A nanobody against a Synechococcus MliC family protein

The starting design is a nanobody that sits with its CDR3 loop against strands and loops of its target, an MliC family protein from an unclassified Synechococcus. CDR1 and CDR2 reach an acidic loop, and the framework meets a glycine-rich one.

Target: MAASLKGRIPLTEAAPLRVELREQAHYRCRGGGEVRASYYSLNDDSLAFVRLILPGGSRQTLPNIVSGSGARYSDDASMVWWVKGDGAFAQTRGSDGSWETSLEDCRLKRP

Starting nanobody: QVQLQESGGGLVQAGGSLRLSCAASGNTSSIYGMGWYRQAPGKEREFVAAISRSGKTDYADSVKGRFTISRDNAKNTVYLQMNSLKPEDTAVYYCASNPLGYWGQGTQVTVSS

Predicted structure:
């Protein structure tokens, strides 16, 4: 879904879709792990997503989805990245299928 | 940090108009888009309208033709002009920004029949 929590945007003919970088952020989380996030949207604002570099160097790309607060990015299967202004946290699927917090209290390093 | 402050809510009769404002302050360079969401009692928060830094707009189908979002770049403020209001428009209206998910506290709009 769109980054601004927009509903569906009608597709019109034409111009090629382009990926636009909207913001970059670096976070430090409890325990010292760092996350680097790059926030993108398509030029017609029909889709928004984040690319994360997690502690340990692994990478994730997560679409923006509807949330009741902040901005939530998730594939609804393995991971959530949830941003609330200067703060964020991550969740992953636990062994019982429930969401478990995997990164806590992540704070923007240069707000 | 970014702070978003809504204003302009109130009580209005059906068919009337209101104009909401959302002023952004703080590190406003981190804001690409701003928009409005609303939440009626017992319902999920829903998208109403949004405007990007370049001025591109989008609207929920339920408000197209009645609501207009606009932006004053000099004041870092977005506006929602709400015309032809219906009781179904009654909700708390929230201003929000992307990509970092700053939200305001909300302003009540009540449309009486």

Numbering is sequential along each chain, with no antibody scheme. The binder's Pro99 and Leu100 rest on target Glu23 and Tyr39, its Tyr32 hydrogen-bonds to target Arg22, and its Tyr102 to target Asp86. Binder Arg45 and Trp103 bond to the target backbone at Gly68 and Gly70. All structures and effects on binding here are computed, not measured. Each variant mutates the binder, working from the best design so far.

1. What does Asn98→Phe/Leu100→Phe do? It is predicted to impair binding severely. Binder Leu100 lay against target Glu23, Tyr39 and Val83, with a backbone hydrogen bond to Gly85, while binder Asn98 had no steady partner. The variant has no reliable placement. A ring may fit leucine's space poorly, but either mutation could be responsible.

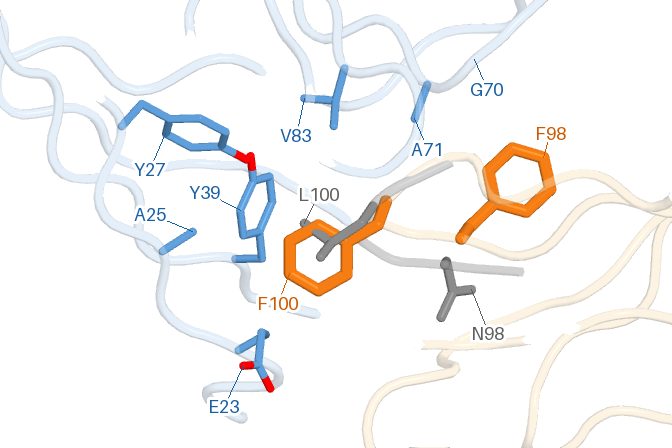
Leu100→Phe and Asn98→Phe, with old side chains gray, new ones orange, and target residues including Glu23, Tyr39 and Val83 blue. Dashes in these pictures mark polar contacts in a single prediction; the description keeps to bonds found in a majority of the models.

2. How does Asp58→Asn/Asn98→Leu fare? It ranks far lower than the start. Binder Asp58 only grazed target Lys6, and binder Asn98 made no lasting contact. Removing a charge from one and an amide from the other leaves the docking uncertain, which these contacts do not explain.

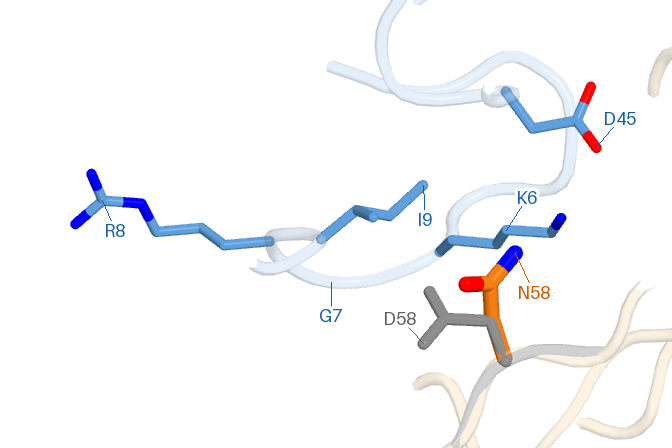
Asp58→Asn near target Lys6 and Arg8, overlaid on the earlier pose.

3. What follows from Lys56→Gly/Gly101→Phe? The variant is a far poorer predicted binder. It loses the CDR2 side chain that leaned on target Asp44 and adds a ring where binder Gly101 skimmed target Gly70, Ala71 and Val83 through Gly85. No clear pose emerges, possibly because the ring lacks room.

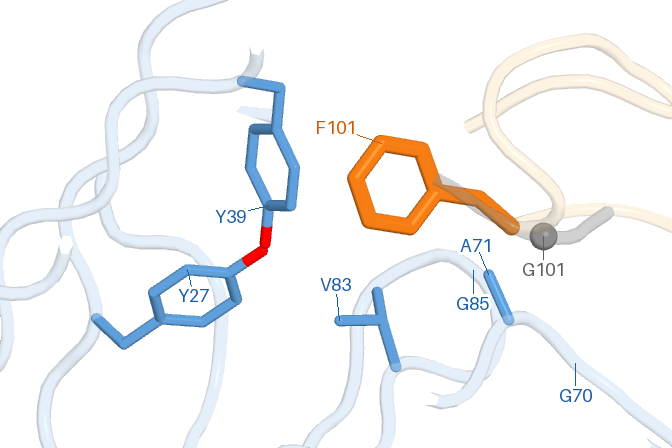
Gly101→Phe near target Ala71, Val83 and Gly85, overlaid on the earlier pose.

4. And Gly101→Leu/Tyr102→Met? Predicted binding weakens sharply. Binder Tyr102 covered target Gly85 and hydrogen-bonded to Asp86, and methionine has no hydroxyl to offer that carboxylate. This loss, crowding at binder position 101, or both may explain why the complex is no longer well defined.

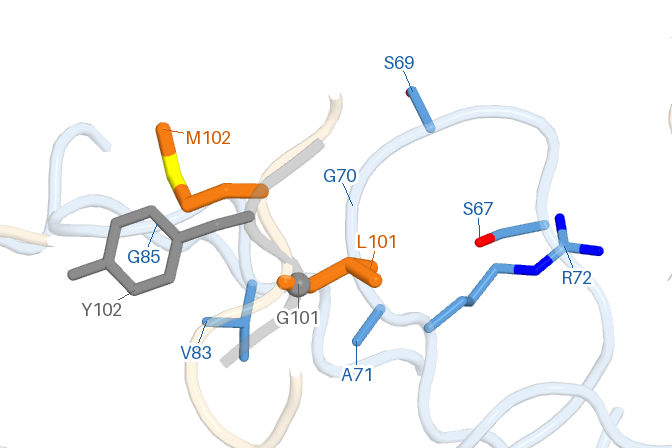
Gly101→Leu and Tyr102→Met near target Gly70, Ala71 and Gly85, overlaid on the earlier pose.

5. Where does Asn98→Leu/Leu100→Phe rank? Far below the start. Phenylalanine again replaces the binder leucine that met target Tyr39 and Val83, and again no dependable pose results. Shape may matter more than added hydrophobic surface, although the accompanying mutation also appeared in variant 2.

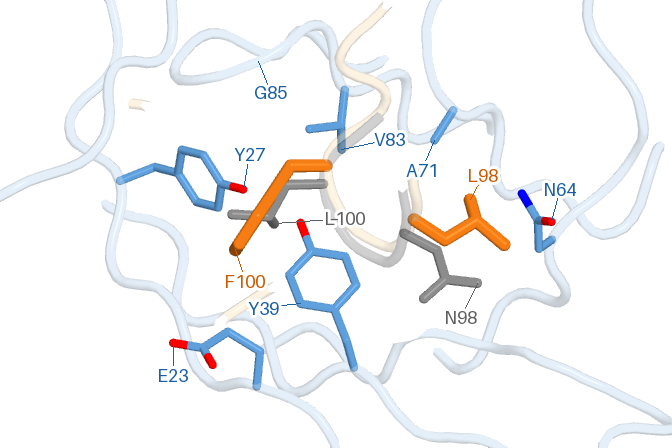
Leu100→Phe and Asn98→Leu with target Tyr39, Asn64, Ala71 and Val83.

6. What is the effect of Asp58→Tyr/Pro99→Ser? It is predicted to weaken binding greatly. Binder Asp58 was peripheral, but Pro99 pressed against target Glu23 and Tyr39 while its backbone bonded to target Tyr73. Serine lacks proline's ring and rigidity, a plausible reason why the variant cannot be placed with confidence.

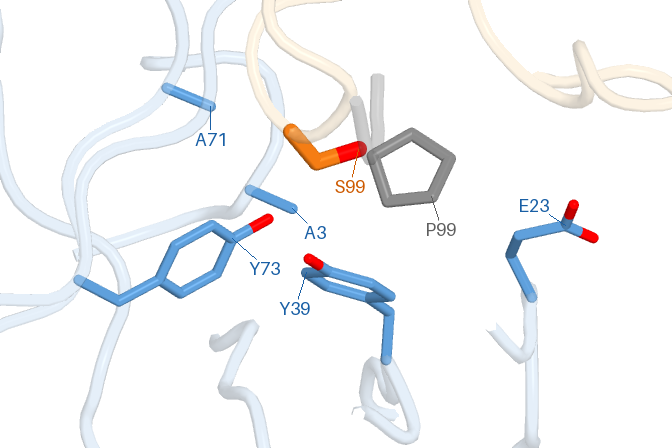
Pro99→Ser near target Glu23, Tyr39 and Tyr73, overlaid on the earlier pose.

7. What happens with Ser30→Tyr/Tyr32→Asn in CDR1? The variant ranks much lower. Binder Ser30 only brushed target Glu23, whereas binder Tyr32 bonded to target Arg22 and lay against it and Asp45. Asparagine is probably too short to do the same, though the new pose is too uncertain to tell.

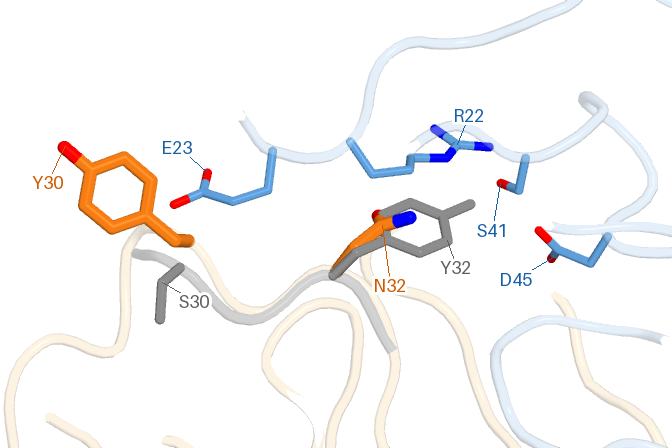
Tyr32→Asn and Ser30→Tyr near target Arg22, Glu23 and Asp45, overlaid on the earlier pose.

8. How does Ala50→Trp/Gly101→Ser compare? It is a much poorer predicted binder. Binder Ala50 had no regular target contact, and the variant finds no settled position. Even serine may be too much beside target Val83 and Gly85, or the bulky tryptophan may disturb the nanobody itself.

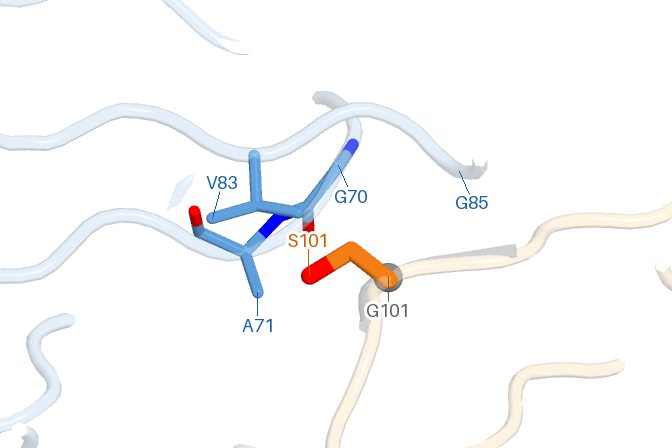
Gly101→Ser near target Gly70, Ala71, Val83 and Gly85, overlaid on the earlier pose.

9. What about Ala50→Leu/Pro99→Thr? Predicted binding is heavily impaired, and the pose becomes unreliable. Like serine, threonine may fail to reproduce proline's fit against target Glu23 and Tyr39. Any effect of enlarging binder Ala50 cannot be separated out.

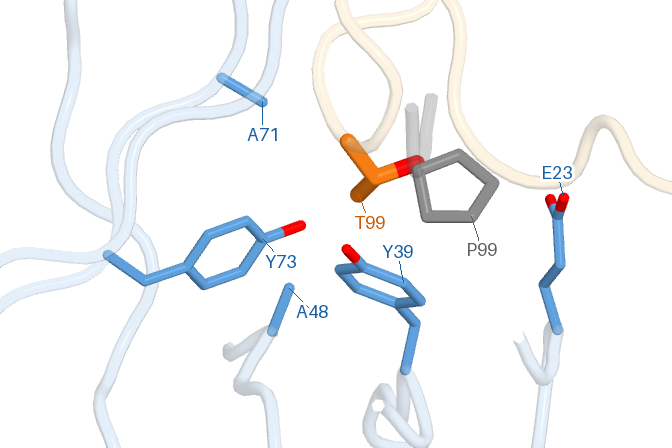
Pro99→Thr with target Glu23, Tyr39 and Tyr73.

10. Does Asn27→Tyr/Tyr102→Phe change the ranking? Yes, it ranks far lower. Binder Asn27 had no steady contact, while phenylalanine keeps the ring of binder Tyr102 but drops its hydroxyl. The lack of a clear pose suggests, without proving, that the hydrogen bond to target Asp86 matters.

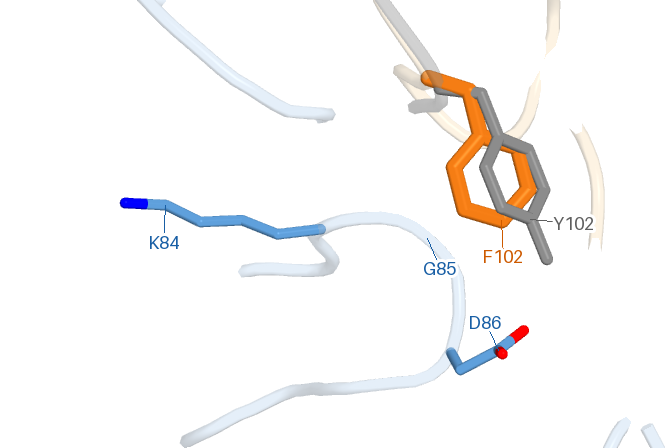
Tyr102→Phe near target Lys84, Gly85 and Asp86, overlaid on the earlier pose.

11. What comes of Asp58→Gly/Gly101→Leu? Binding is predicted to be far weaker. Both original residues touched the target only lightly, yet the docking becomes doubtful. Binder Gly101 may be useful for its smallness, letting CDR3 approach target Ala71 and Gly85.

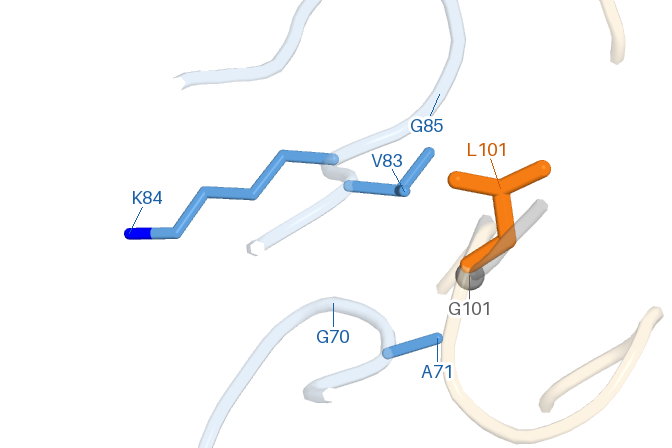
Gly101→Leu near target Ala71, Val83 and Gly85, overlaid on the earlier pose.

12. How does Leu100→Ile/Gly101→Tyr do? It ranks far below the start. Isoleucine moves the branch point of the side chain facing target Tyr39 and Val83, and tyrosine adds bulk next door. No trustworthy pose remains, and losing the glycine could be enough to explain that.

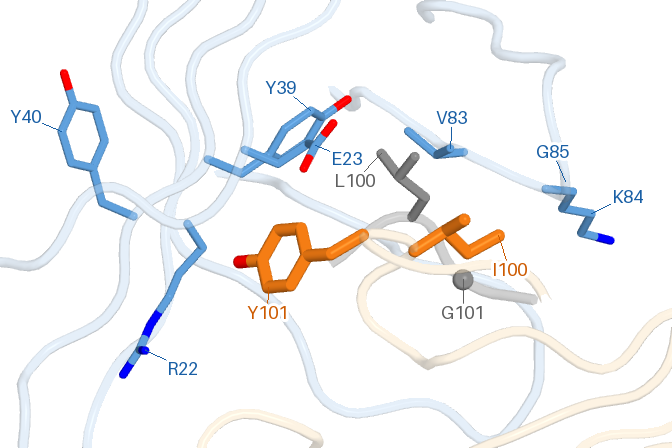
Leu100→Ile and Gly101→Tyr with target Glu23, Tyr39, Val83 and Gly85.

13. And Asn27→Arg/Pro99→Asp? The pair is predicted to impair binding greatly, leaving the placement unresolved. Binder Asn27 had no steady contact to lose. Aspartate, however, removes the proline ring and puts a negative charge near target Glu23, which may repel it.

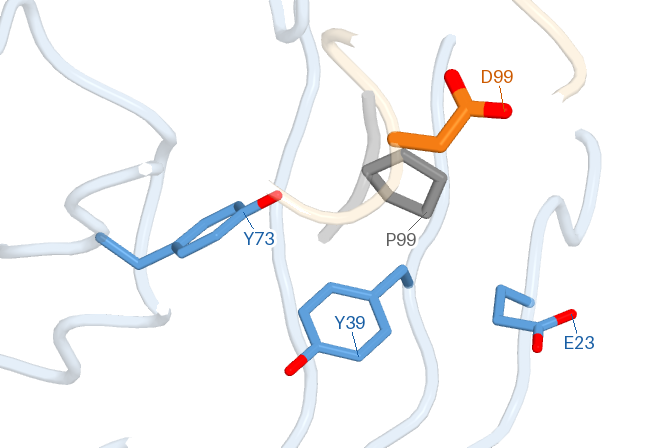
Pro99→Asp near target Glu23, Tyr39 and Tyr73, overlaid on the earlier pose.

14. What does Gly33→Arg/Asp58→Asn do? It is predicted to improve binding and becomes the best design so far. Neither new residue holds a steady target contact, and the faint touch on target Lys6 goes. Elsewhere, binder Tyr32 trades its hydrogen bond to target Arg22 for packing against Ser41 and Ala48, and binder Ser52 settles against target Asp45. The benefit therefore seems indirect. Asp58→Asn also appeared in variant 2, so its partner mutation evidently matters.

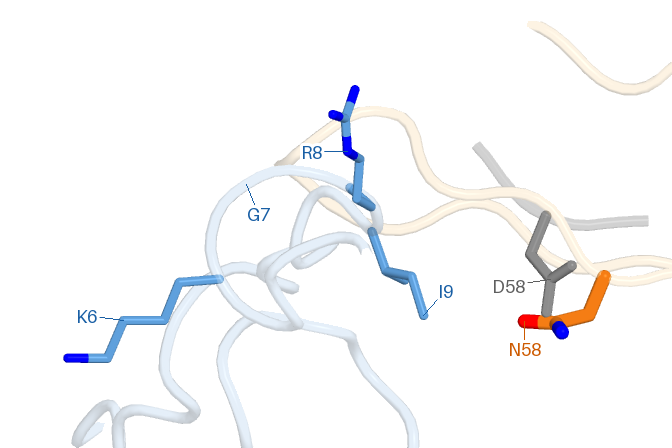
Asp58→Asn with target Lys6, Gly7, Arg8 and Ile9.

15. How does Ser29→Phe/Lys56→Asn fare? It ranks higher than variant 14, and both mutations are carried forward. Binder Lys56 was bonding to the backbone of target Asp44. Asparagine instead bonds to the backbone of target Asn43 and to Asp45, nestling against Asp44 and Asp45. A short amide may fit this acidic loop better than a long, flexible cation. Binder Tyr32 leaves target Ser41 and Ala48 to bond with Arg22 and Asp45, and binder Ser30 loses its packing against target Glu23. Binder position 29 has no steady contact before or after, but could contribute indirectly.

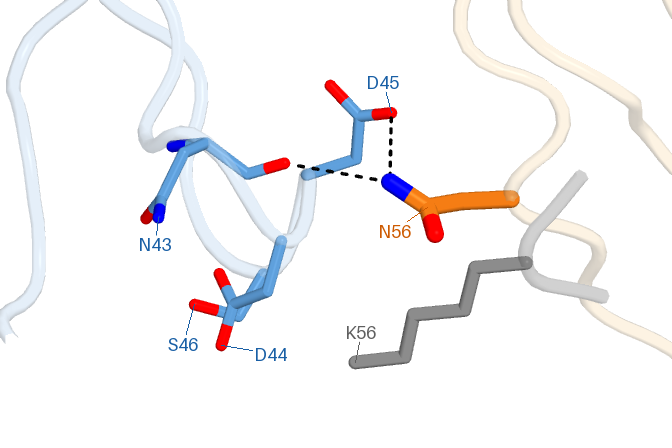
Lys56→Asn with target Asn43, Asp44, Asp45 and Ser46.

16. What follows from Ser54→Gln/Asn98→Tyr? The variant is a better predicted binder and becomes the best design so far. Binder Asn98 had been just brushing target Asn64 and Ala71, whereas tyrosine rests against Ala71. Binder Tyr102 and Trp103 gain packing against target Asp86 and Gly68, respectively. These gains may outweigh the losses in CDR2, where Gln54 gives up serine's hydrogen bond to target Asp45 and only grazes Arg22 and Asn43, and binder Asn56 leaves target Asp44. Tyrosine's mix of ring and hydroxyl may suit position 98, but the earlier phenylalanine and leucine came with different partners, so the comparison is loose.

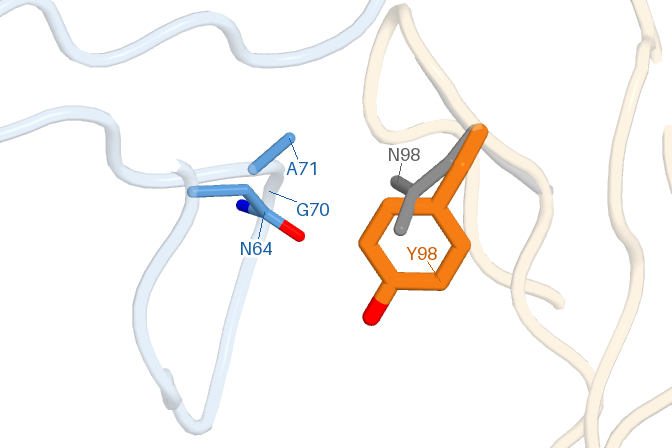
Asn98→Tyr with target Asn64, Gly70 and Ala71.

17. What is the effect of Gly101→Lys/Tyr102→Leu? It is predicted to weaken binding sharply against variant 16. There, binder Gly101 shares a backbone hydrogen bond with target Gly85, and binder Tyr102 covers target Gly85 and Asp86 while bonding to the latter. The variant has no convincing pose, perhaps because lysine crowds this close approach and leucine cannot bond to the carboxylate.

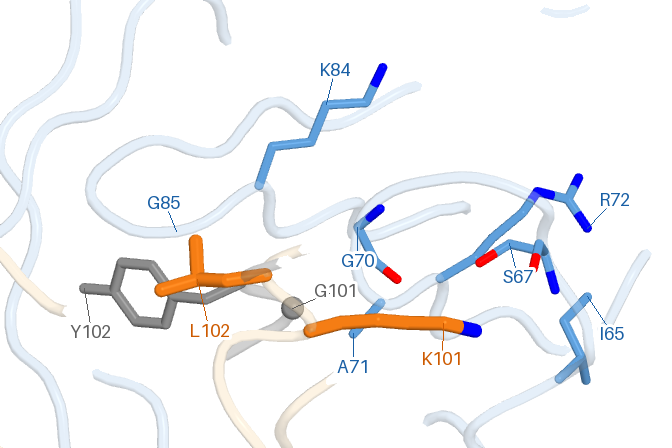
Gly101→Lys and Tyr102→Leu near target Ala71, Lys84 and Gly85, overlaid on the earlier pose.

The best design overall is variant 16, which carries Ser29→Phe/Gly33→Arg/Ser54→Gln/Lys56→Asn/Asp58→Asn/Asn98→Tyr. It ranks far higher than the start, and its interface is predicted with confidence.

Final nanobody: QVQLQESGGGLVQAGGSLRLSCAASGNTFSIYRMGWYRQAPGKEREFVAAISRQGNTNYADSVKGRFTISRDNAKNTVYLQMNSLKPEDTAVYYCASYPLGYWGQGTQVTVSS

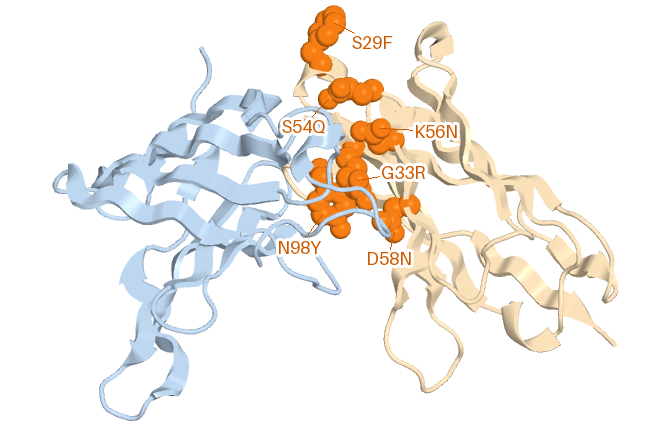
The final complex, with the target pale blue, the binder pale orange, and side chains that differ from the start as orange spheres.

For this target, the predictions favor keeping the binder's CDR3 core: rigid Pro99 against target Glu23 and Tyr39, aliphatic Leu100 against target Tyr39 and Val83, tiny Gly101 beside target Gly85, and Tyr102 offering a hydroxyl to target Asp86. Every variant that alters this stretch ranks far lower, although no mutation was tested alone.

Around that core, they favor neutral hydrogen-bonding side chains facing target Asp45, supplied by binder Tyr32, Ser52 and Asn56, and they accommodate a tyrosine at binder position 98 against target Ala71. The binder's framework also takes part, with Arg45 and Trp103 on the target's Gly68 to Gly70 loop and binder Gln1 on target Asp86, though these were never varied. The changes to avoid, as far as the predictions show, are adding a side chain at binder position 101, replacing Pro99 or Leu100, and giving up the tyrosines at 32 and 102.